Client: A tryptophan on an early strand stands out at this site on the target, a bacterial GIY-YIG domain-containing protein. What suits the surface around it?

The target sequence is: MYWIHRIGTFFNDEPGNYILAKEVEAGSWEAVYIGHTASLQKQLVDPEKEACAKQNGATHVHVHSTPTGESRRAAEQIDLVAKWRPVCNE

The starting 68-residue minibinder is: QHMNFRPKSATFTVKDKKTGKDVEATVTALKAEDGDAPDDFLVDSNNPAVEAAAKRQGEKLLAELEAQ

A model of the two together, with the target as the first chain:
Amino acid sequence: MYWIHRIGTFFNDEPGNYILAKEVEAGSWEAVYIGHTASLQKQLVDPEKEACAKQNGATHVHVHSTPTGESRRAAEQIDLVAKWRPVCNE
Amino acid sequence: QHMNFRPKSATFTVKDKKTGKDVEATVTALKAEDGDAPDDFLVDSNNPAVEAAAKRQGEKLLAELEAQ
């Protein structure tokens, strides 16, 4: 289950997967960048990818915080990128 | 391609322990229309008491959406 927060929200120091997204219509979201991190608290995304996400209108982050290992988080990112094909993951 | 959700909202009241006053808040559960996408919650609040109540209300809303 994912939680939606505004970009810049404070998170606990947990590993997780995330989707930077914008709402294009009520209940309809465009994925702008998809990633994973060992620490949601420190830095969600590289500065270059953050800039791309802002340029493309991302306003919220959809967060899945779980105590999973790197391999599982990387696999989840690959699946989500293949499905949603976010512009900033090109 | 977009992530599409069926929304359902509930308004609830939680007592702020610091002030003793009731805080009214709204949670929106977002049931994913694509079976491969995860369900989501939307809450516009940083209050920890609101977050805990929103989770309980949101899970209830998702169960209602699932039953439709």
């Amino acid at each position: 289950m994912y939680w939606i927060h505004r970009i810049g929200t404070f998170f606990n120091d947990e590993p997780g997967n995330y989707i930077l997204a914008k709402e294009v219509e009520a209940g309809s979201w465009e994925a702008v960048y998809i990633g994973h991190t060992a620490s949601l608290q420190k830095q969600l995304v590289d500065p270059e990818k953050e800039a791309c996400a802002k340029q493309n209108g991302a306003t919220h982050v959809h967060v899945h915080s779980t105590p999973t290992g790197e391999s599982r988080r990387a696999a989840e990112q690959i699946d989500l990128v293949a499905k949603w094909r976010p512009v900033c993951n090109e | 391609q977009h992530m599409n959700f069926r929304p359902k909202s509930a308004t609830f009241t939680v007592k702020d322990k610091k002030t003793g006053k009731d805080v009214e808040a709204t949670v929106t559960a977002l049931k994913a229309e694509d079976g491969d996408a995860p369900d989501d919650f939307l809450v516009d609040s940083n209050n920890p008491a609101v977050e805990a109540a929103a989770k309980r209300q949101g899970e209830k809303l998702l169960a209602e959406l699932e039953a439709q």

Consultant: All structures and binding effects here are computed, with nothing measured experimentally. Each round mutates the binder and is compared with the template, the best design so far. Initially that is the starting design, which has no reliable placement on the target.

Client: What do Phe5 to Ser and Leu30 to Thr do?

Consultant: They are predicted to weaken binding. Both make hydrophobic strand residues smaller and polar, but neither design docks convincingly, so contacts cannot explain it.

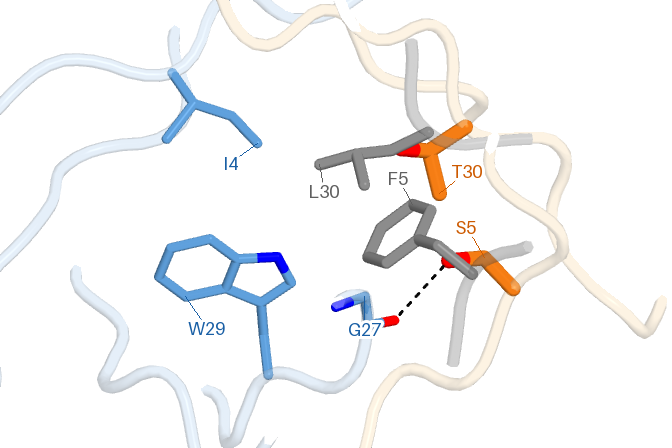
Phe5 to Ser and Leu30 to Thr near target Ile4 and Trp29, with old side chains gray, new ones orange and target residues blue. Throughout, dashed lines are the polar contacts of just the one model drawn; the description keeps to bonds found in a majority of the models.

Client: Pro38 to Ile with Leu42 to Met?

Consultant: Predicted binding is about the same, so the template stays. Ile38 lies against target Met1 and Tyr2, and Met42 against target Ile4, without evident benefit.

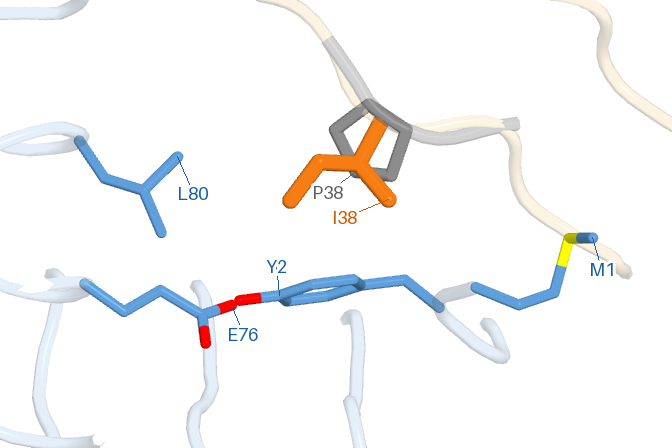
Pro38 to Ile near target Met1 and Tyr2.

Client: Gln1 to Met with Met3 to Asn?

Consultant: This pair is expected to hurt. The mutations alter the binder's tip and first strand, but no dependable pose shows why.

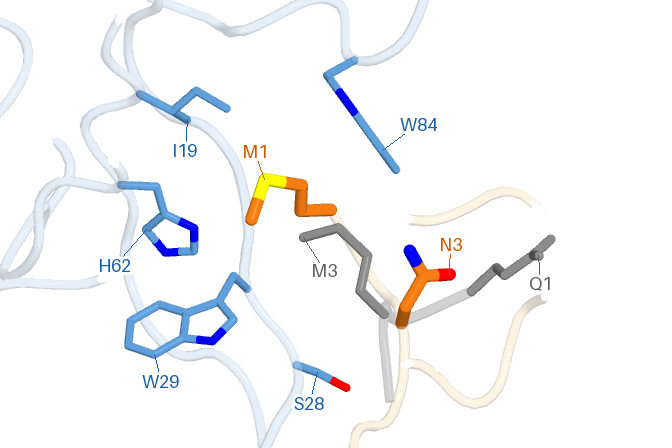
Gln1 to Met and Met3 to Asn near target Trp29 and Trp84, with the old binder overlaid on the new pose.

Client: And Met3 to Ile alone?

Consultant: That is predicted to weaken binding too. Flexible methionine may fit better than a branched side chain, though the placement remains uncertain.

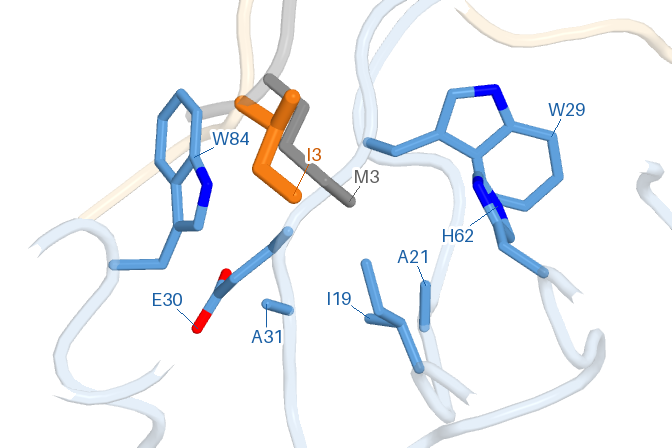
Met3 to Ile near target Ile19, Trp29 and Trp84.

Client: What about Asp44 to Glu?

Consultant: Little change is expected. The longer loop residue keeps its charge and finds no lasting target contact.

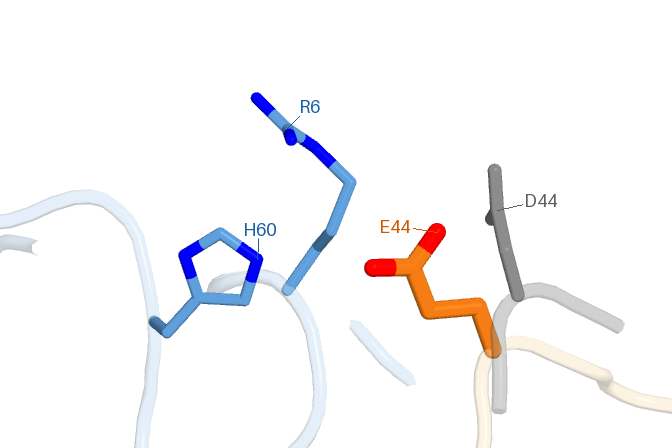
Asp44 to Glu near target Arg6 and His60.

Client: Phe41 to Val with Glu51 to Tyr?

Consultant: Together they are predicted to strengthen binding, and they enter the template. The binder now has a defined pose. Val41, on its third strand, rests against target Met1 and Trp3 and forms backbone hydrogen bonds with target Tyr2 and Ile4. Tyr51, on the helix, meets target His5. Valine's preference for strands may aid the pairing while tyrosine adds an aromatic surface, but neither can be credited separately.

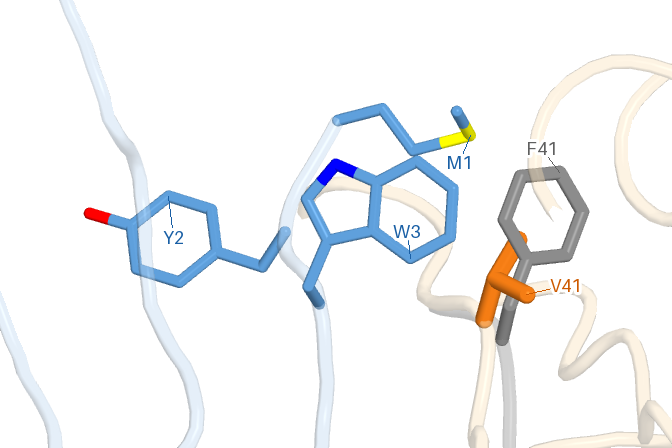
Phe41 to Val near target Met1, Tyr2 and Trp3.

Client: How does Asp40 to Ser fare?

Consultant: It is expected to help greatly and is carried forward. Serine keeps this strand position against target Tyr2 and Ile4, while giving up a hydrogen bond to target His62. The salt bridge to target Lys83 passes from binder Asp34 to Asp36, and binder Ala37 meets target Trp84. Aspartate is a poor strand former, so removing it may steady the pairing.

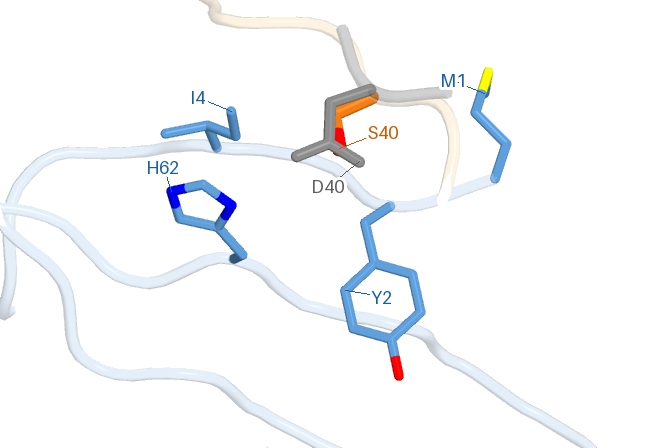
Asp40 to Ser near target Tyr2, Ile4 and His62.

Client: Gln1 to Val with Phe5 to Leu?

Consultant: The prediction is weaker binding. Val1 still touches target Trp84, and Leu5 keeps the backbone bond to target Gly27 but loses contact with target Trp29. The missing aromatic contact is a plausible cause, though not isolated.

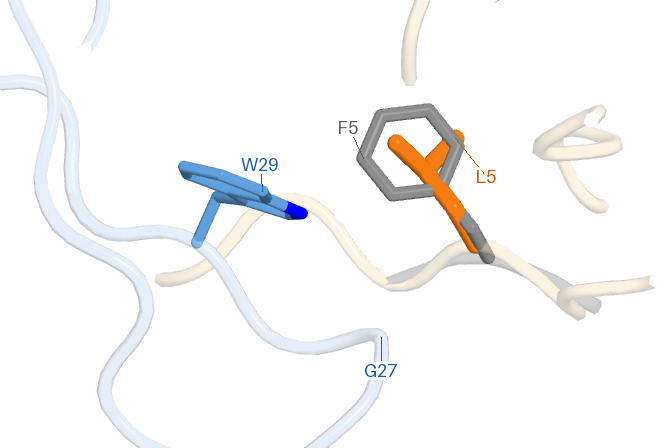
Phe5 to Leu near target Gly27 and Trp29.

Client: Ser40 to Glu with Leu42 to Glu?

Consultant: These are predicted to strengthen binding, giving a new template. Glu40 retains target Tyr2 and Ile4 and reaches target His62 with a hydrogen bond. Glu42 lies against target Ile4, as leucine did. Elsewhere, binder Leu30 meets that isoleucine, binder Ser45 gains a backbone hydrogen bond to target His5, and binder His2 loses its bond to target Ser28. The salt bridge returns to binder Asp34. This round alone cannot divide the credit.

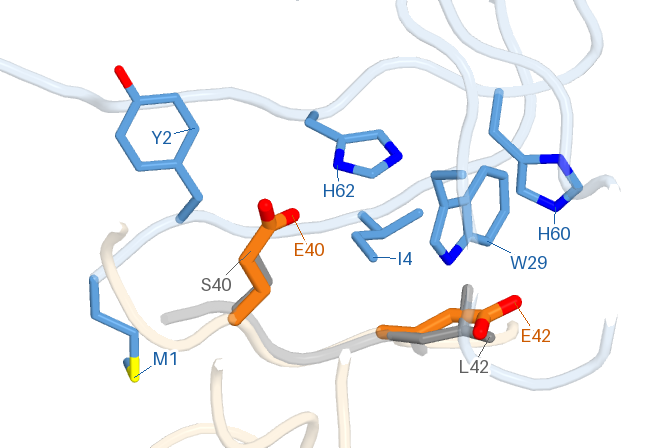
Ser40 to Glu and Leu42 to Glu near target Tyr2, Ile4 and His62.

Client: Glu40 to Leu with Asn46 to Thr?

Consultant: Binding is expected to stay about level, and the template stands. Leu40 touches the same target residues without the hydrogen bond, while loop residue Thr46 lets go of target Thr9. Neither interaction looks essential, though a new salt bridge from binder Asp36 to target Lys83 may compensate.

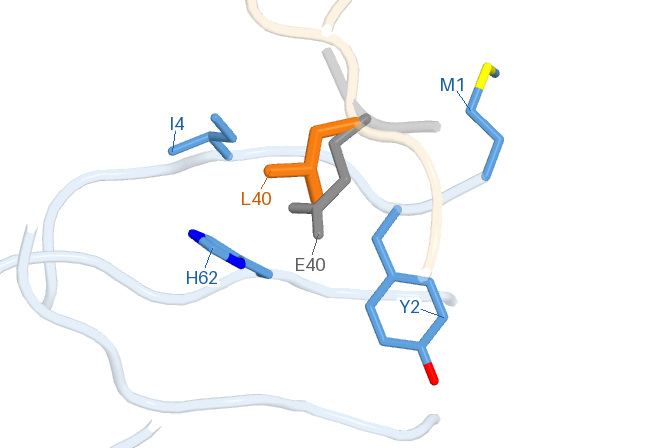
Glu40 to Leu near target Tyr2, Ile4 and His62.

Client: And Glu40 to Ser by itself?

Consultant: No real change is predicted, so Glu40 stays. Serine loses target His62 but keeps target Tyr2 and Ile4. Since this variant retains Glu42, the earlier gain probably came from Leu42 to Glu, although its contact with target Ile4 does not explain why.

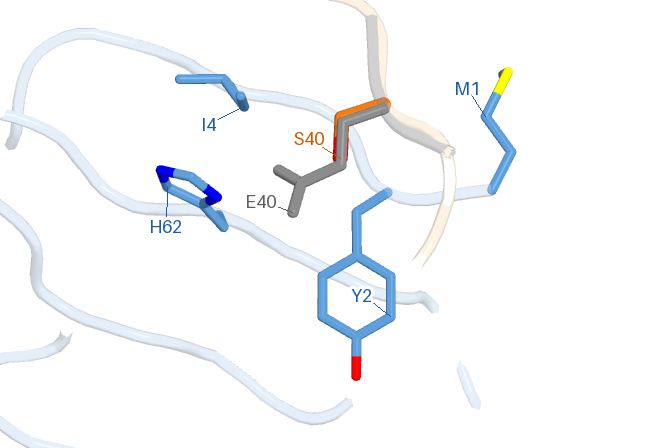
Glu40 to Ser near target Tyr2, Ile4 and His62.

Client: Gln1 to Asn with Pro38 to Leu?

Consultant: They are expected to hurt badly. Asn1 still meets target Trp84 and adds a hydrogen bond to the backbone of target Lys83, while Leu38 stays against target Tyr2. Binder Ser45 loses its bond to target His5, which seems too little to explain the drop.

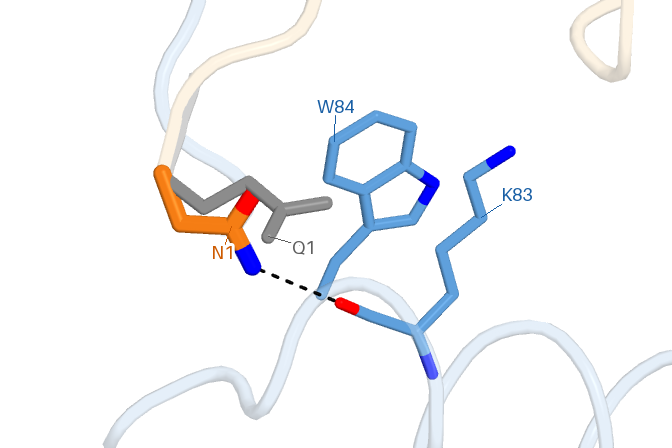
Gln1 to Asn near target Lys83 and Trp84.

Client: Phe5 to Ala with Leu30 to Gln?

Consultant: Binding is predicted to weaken sharply, and the pose becomes unreliable. In the template, Phe5 covers target Gly27 and Trp29, and Leu30 touches target Ile4. Shrinking one and making the other polar probably strips hydrophobic cover from this patch.

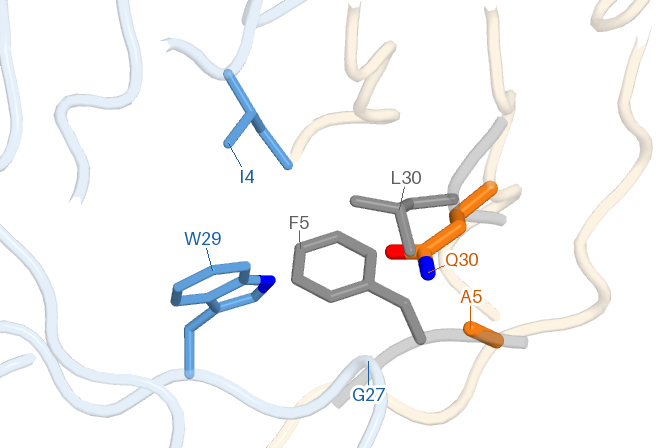
Phe5 to Ala and Leu30 to Gln near target Ile4, Gly27 and Trp29.

Client: What about Leu30 to Trp?

Consultant: It is expected to hurt. Tryptophan keeps target Ile4 and also reaches target Gly27 and Trp29, but binder Phe5 stops resting against that glycine. The large ring may crowd its neighbor, so extra contacts need not mean a better fit.

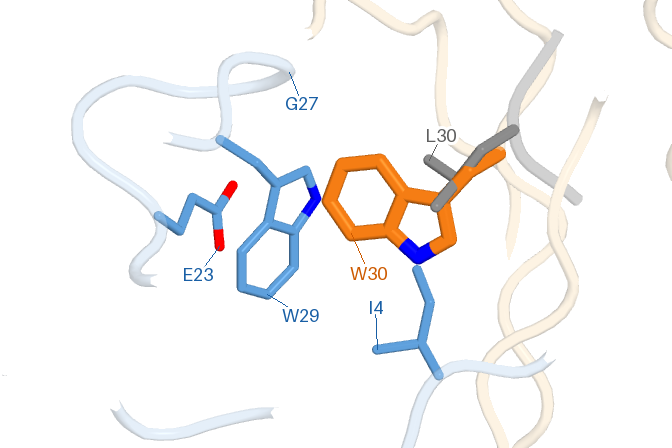
Leu30 to Trp near target Ile4, Gly27 and Trp29.

Client: Asp36 to Glu with Val41 to Met?

Consultant: Predicted binding hardly moves, and neither is adopted. Either acid at loop position 36 only grazes target Lys83. Met41 preserves valine's contacts and backbone bonds, suggesting some side-chain freedom, although binder Val43 loses its backbone bond to target Ile4.

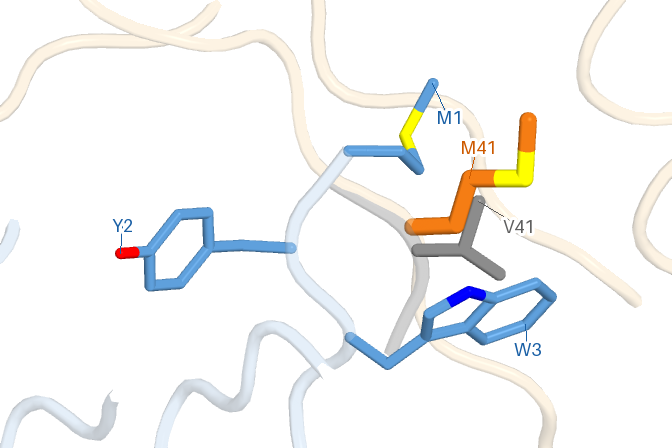
Val41 to Met near target Met1, Tyr2 and Trp3.

Client: Val43 to Asp with Ser45 to Thr?

Consultant: These are predicted to weaken binding greatly, leaving no trustworthy pose. Val43 had lain against target Trp3 and His5 and paired with target Ile4, while Ser45 bonded to that histidine. Aspartate could disrupt the strand and bury a charge beside the tryptophan, though threonine may contribute.

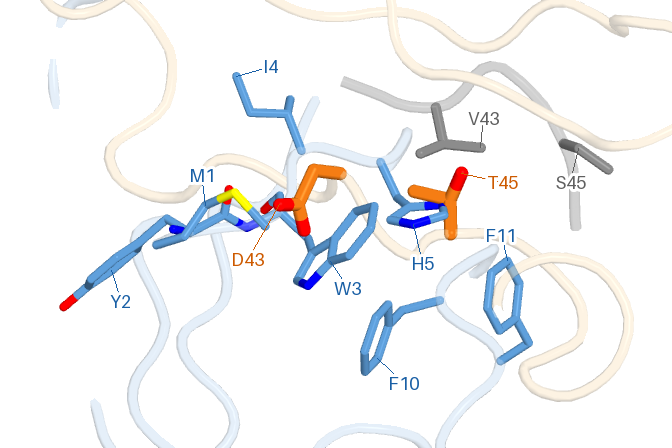
Val43 to Asp and Ser45 to Thr, overlaid on the template's pose, near target Trp3, Ile4 and His5.

Client: Tyr51 to Ile with Leu62 to Phe?

Consultant: A large loss of binding is expected, again with uncertain docking. On the template's helix, Tyr51 contacts target Trp3 and Phe11, whereas Leu62 only brushes target Met1. Losing tyrosine from that aromatic cluster seems the likelier cause, but the mutations are not separated.

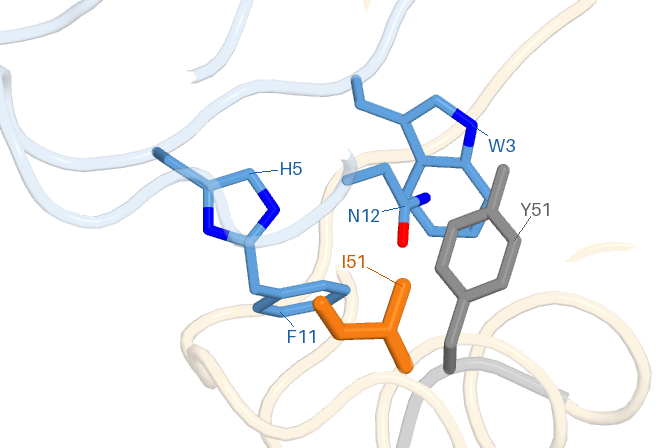
Tyr51 to Ile, overlaid on the template's pose, near target Trp3 and Phe11.

Client: Pro38 to Leu alone?

Consultant: It is predicted to weaken binding severely, enough to account for the earlier result alongside Asn1. Both side chains touch target Tyr2, so contacts offer no explanation. Proline may shape the loop entering the paired strand. Isoleucine here, with Met42, was neutral, but the template then had no settled pose to lose.

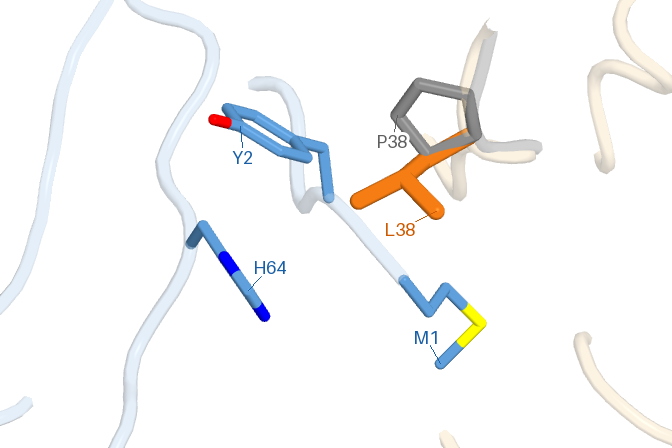
Pro38 to Leu near target Met1, Tyr2 and His64.

Client: His2 to Ile with Ala54 to Phe?

Consultant: That combination is expected to hurt. Ile2 keeps histidine's contacts with target Val24 and Glu30, but Phe54 loses alanine's contact with target Trp3, and binder Val43 loses its backbone bond to target Ile4. Added bulk on the helix may shift the binder, though Ile2 cannot be cleared.

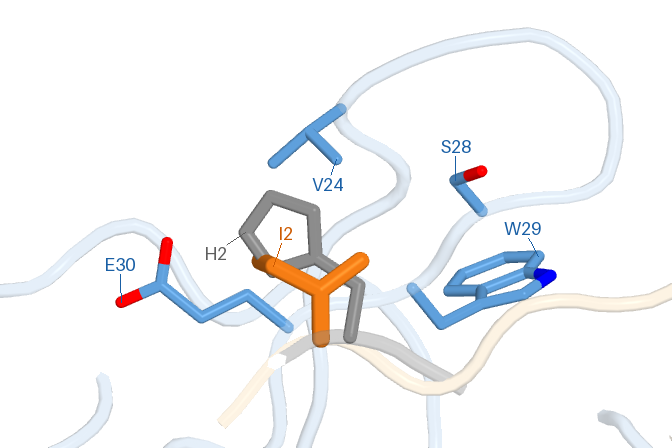
His2 to Ile near target Val24 and Glu30.

Client: Which design is best overall?

Consultant: The template from round nine, with a confidently modelled interface and far stronger predicted binding than the start. It carries Asp40 to Glu, Phe41 to Val, Leu42 to Glu and Glu51 to Tyr.

Its sequence is: QHMNFRPKSATFTVKDKKTGKDVEATVTALKAEDGDAPDEVEVDSNNPAVYAAAKRQGEKLLAELEAQ

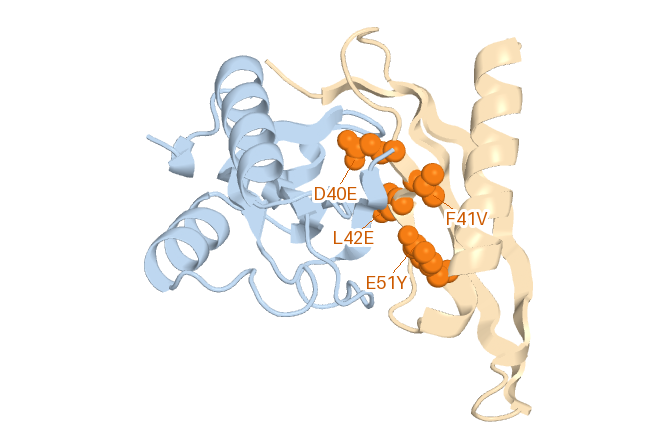
The final complex, with the target pale blue, the binder pale orange and side chains that differ from the start as orange spheres.

Client: So what does this target want from a binder?

Consultant: The predictions favor backbone pairing with target Tyr2 and Ile4 through binder positions 39, 41 and 43. Around target Trp3, they favor binder Val41 or Met41, Val43, a small Ala54 and an aromatic Tyr51, which also reaches target Phe11. A second patch, around target Trp29 and Ile4, suits the binder's hydrophobic Met3, Phe5 and Leu30. On the binder, proline is preferred at 38 and probably glutamate at 42, while 40 accepts glutamate, serine or leucine.

The clearest things to avoid are aspartate at 40, leucine at 38 and tryptophan at 30. Paired mutations also argue, less directly, against charge at 43, bulk at 54 and removing the rings at 5 and 51.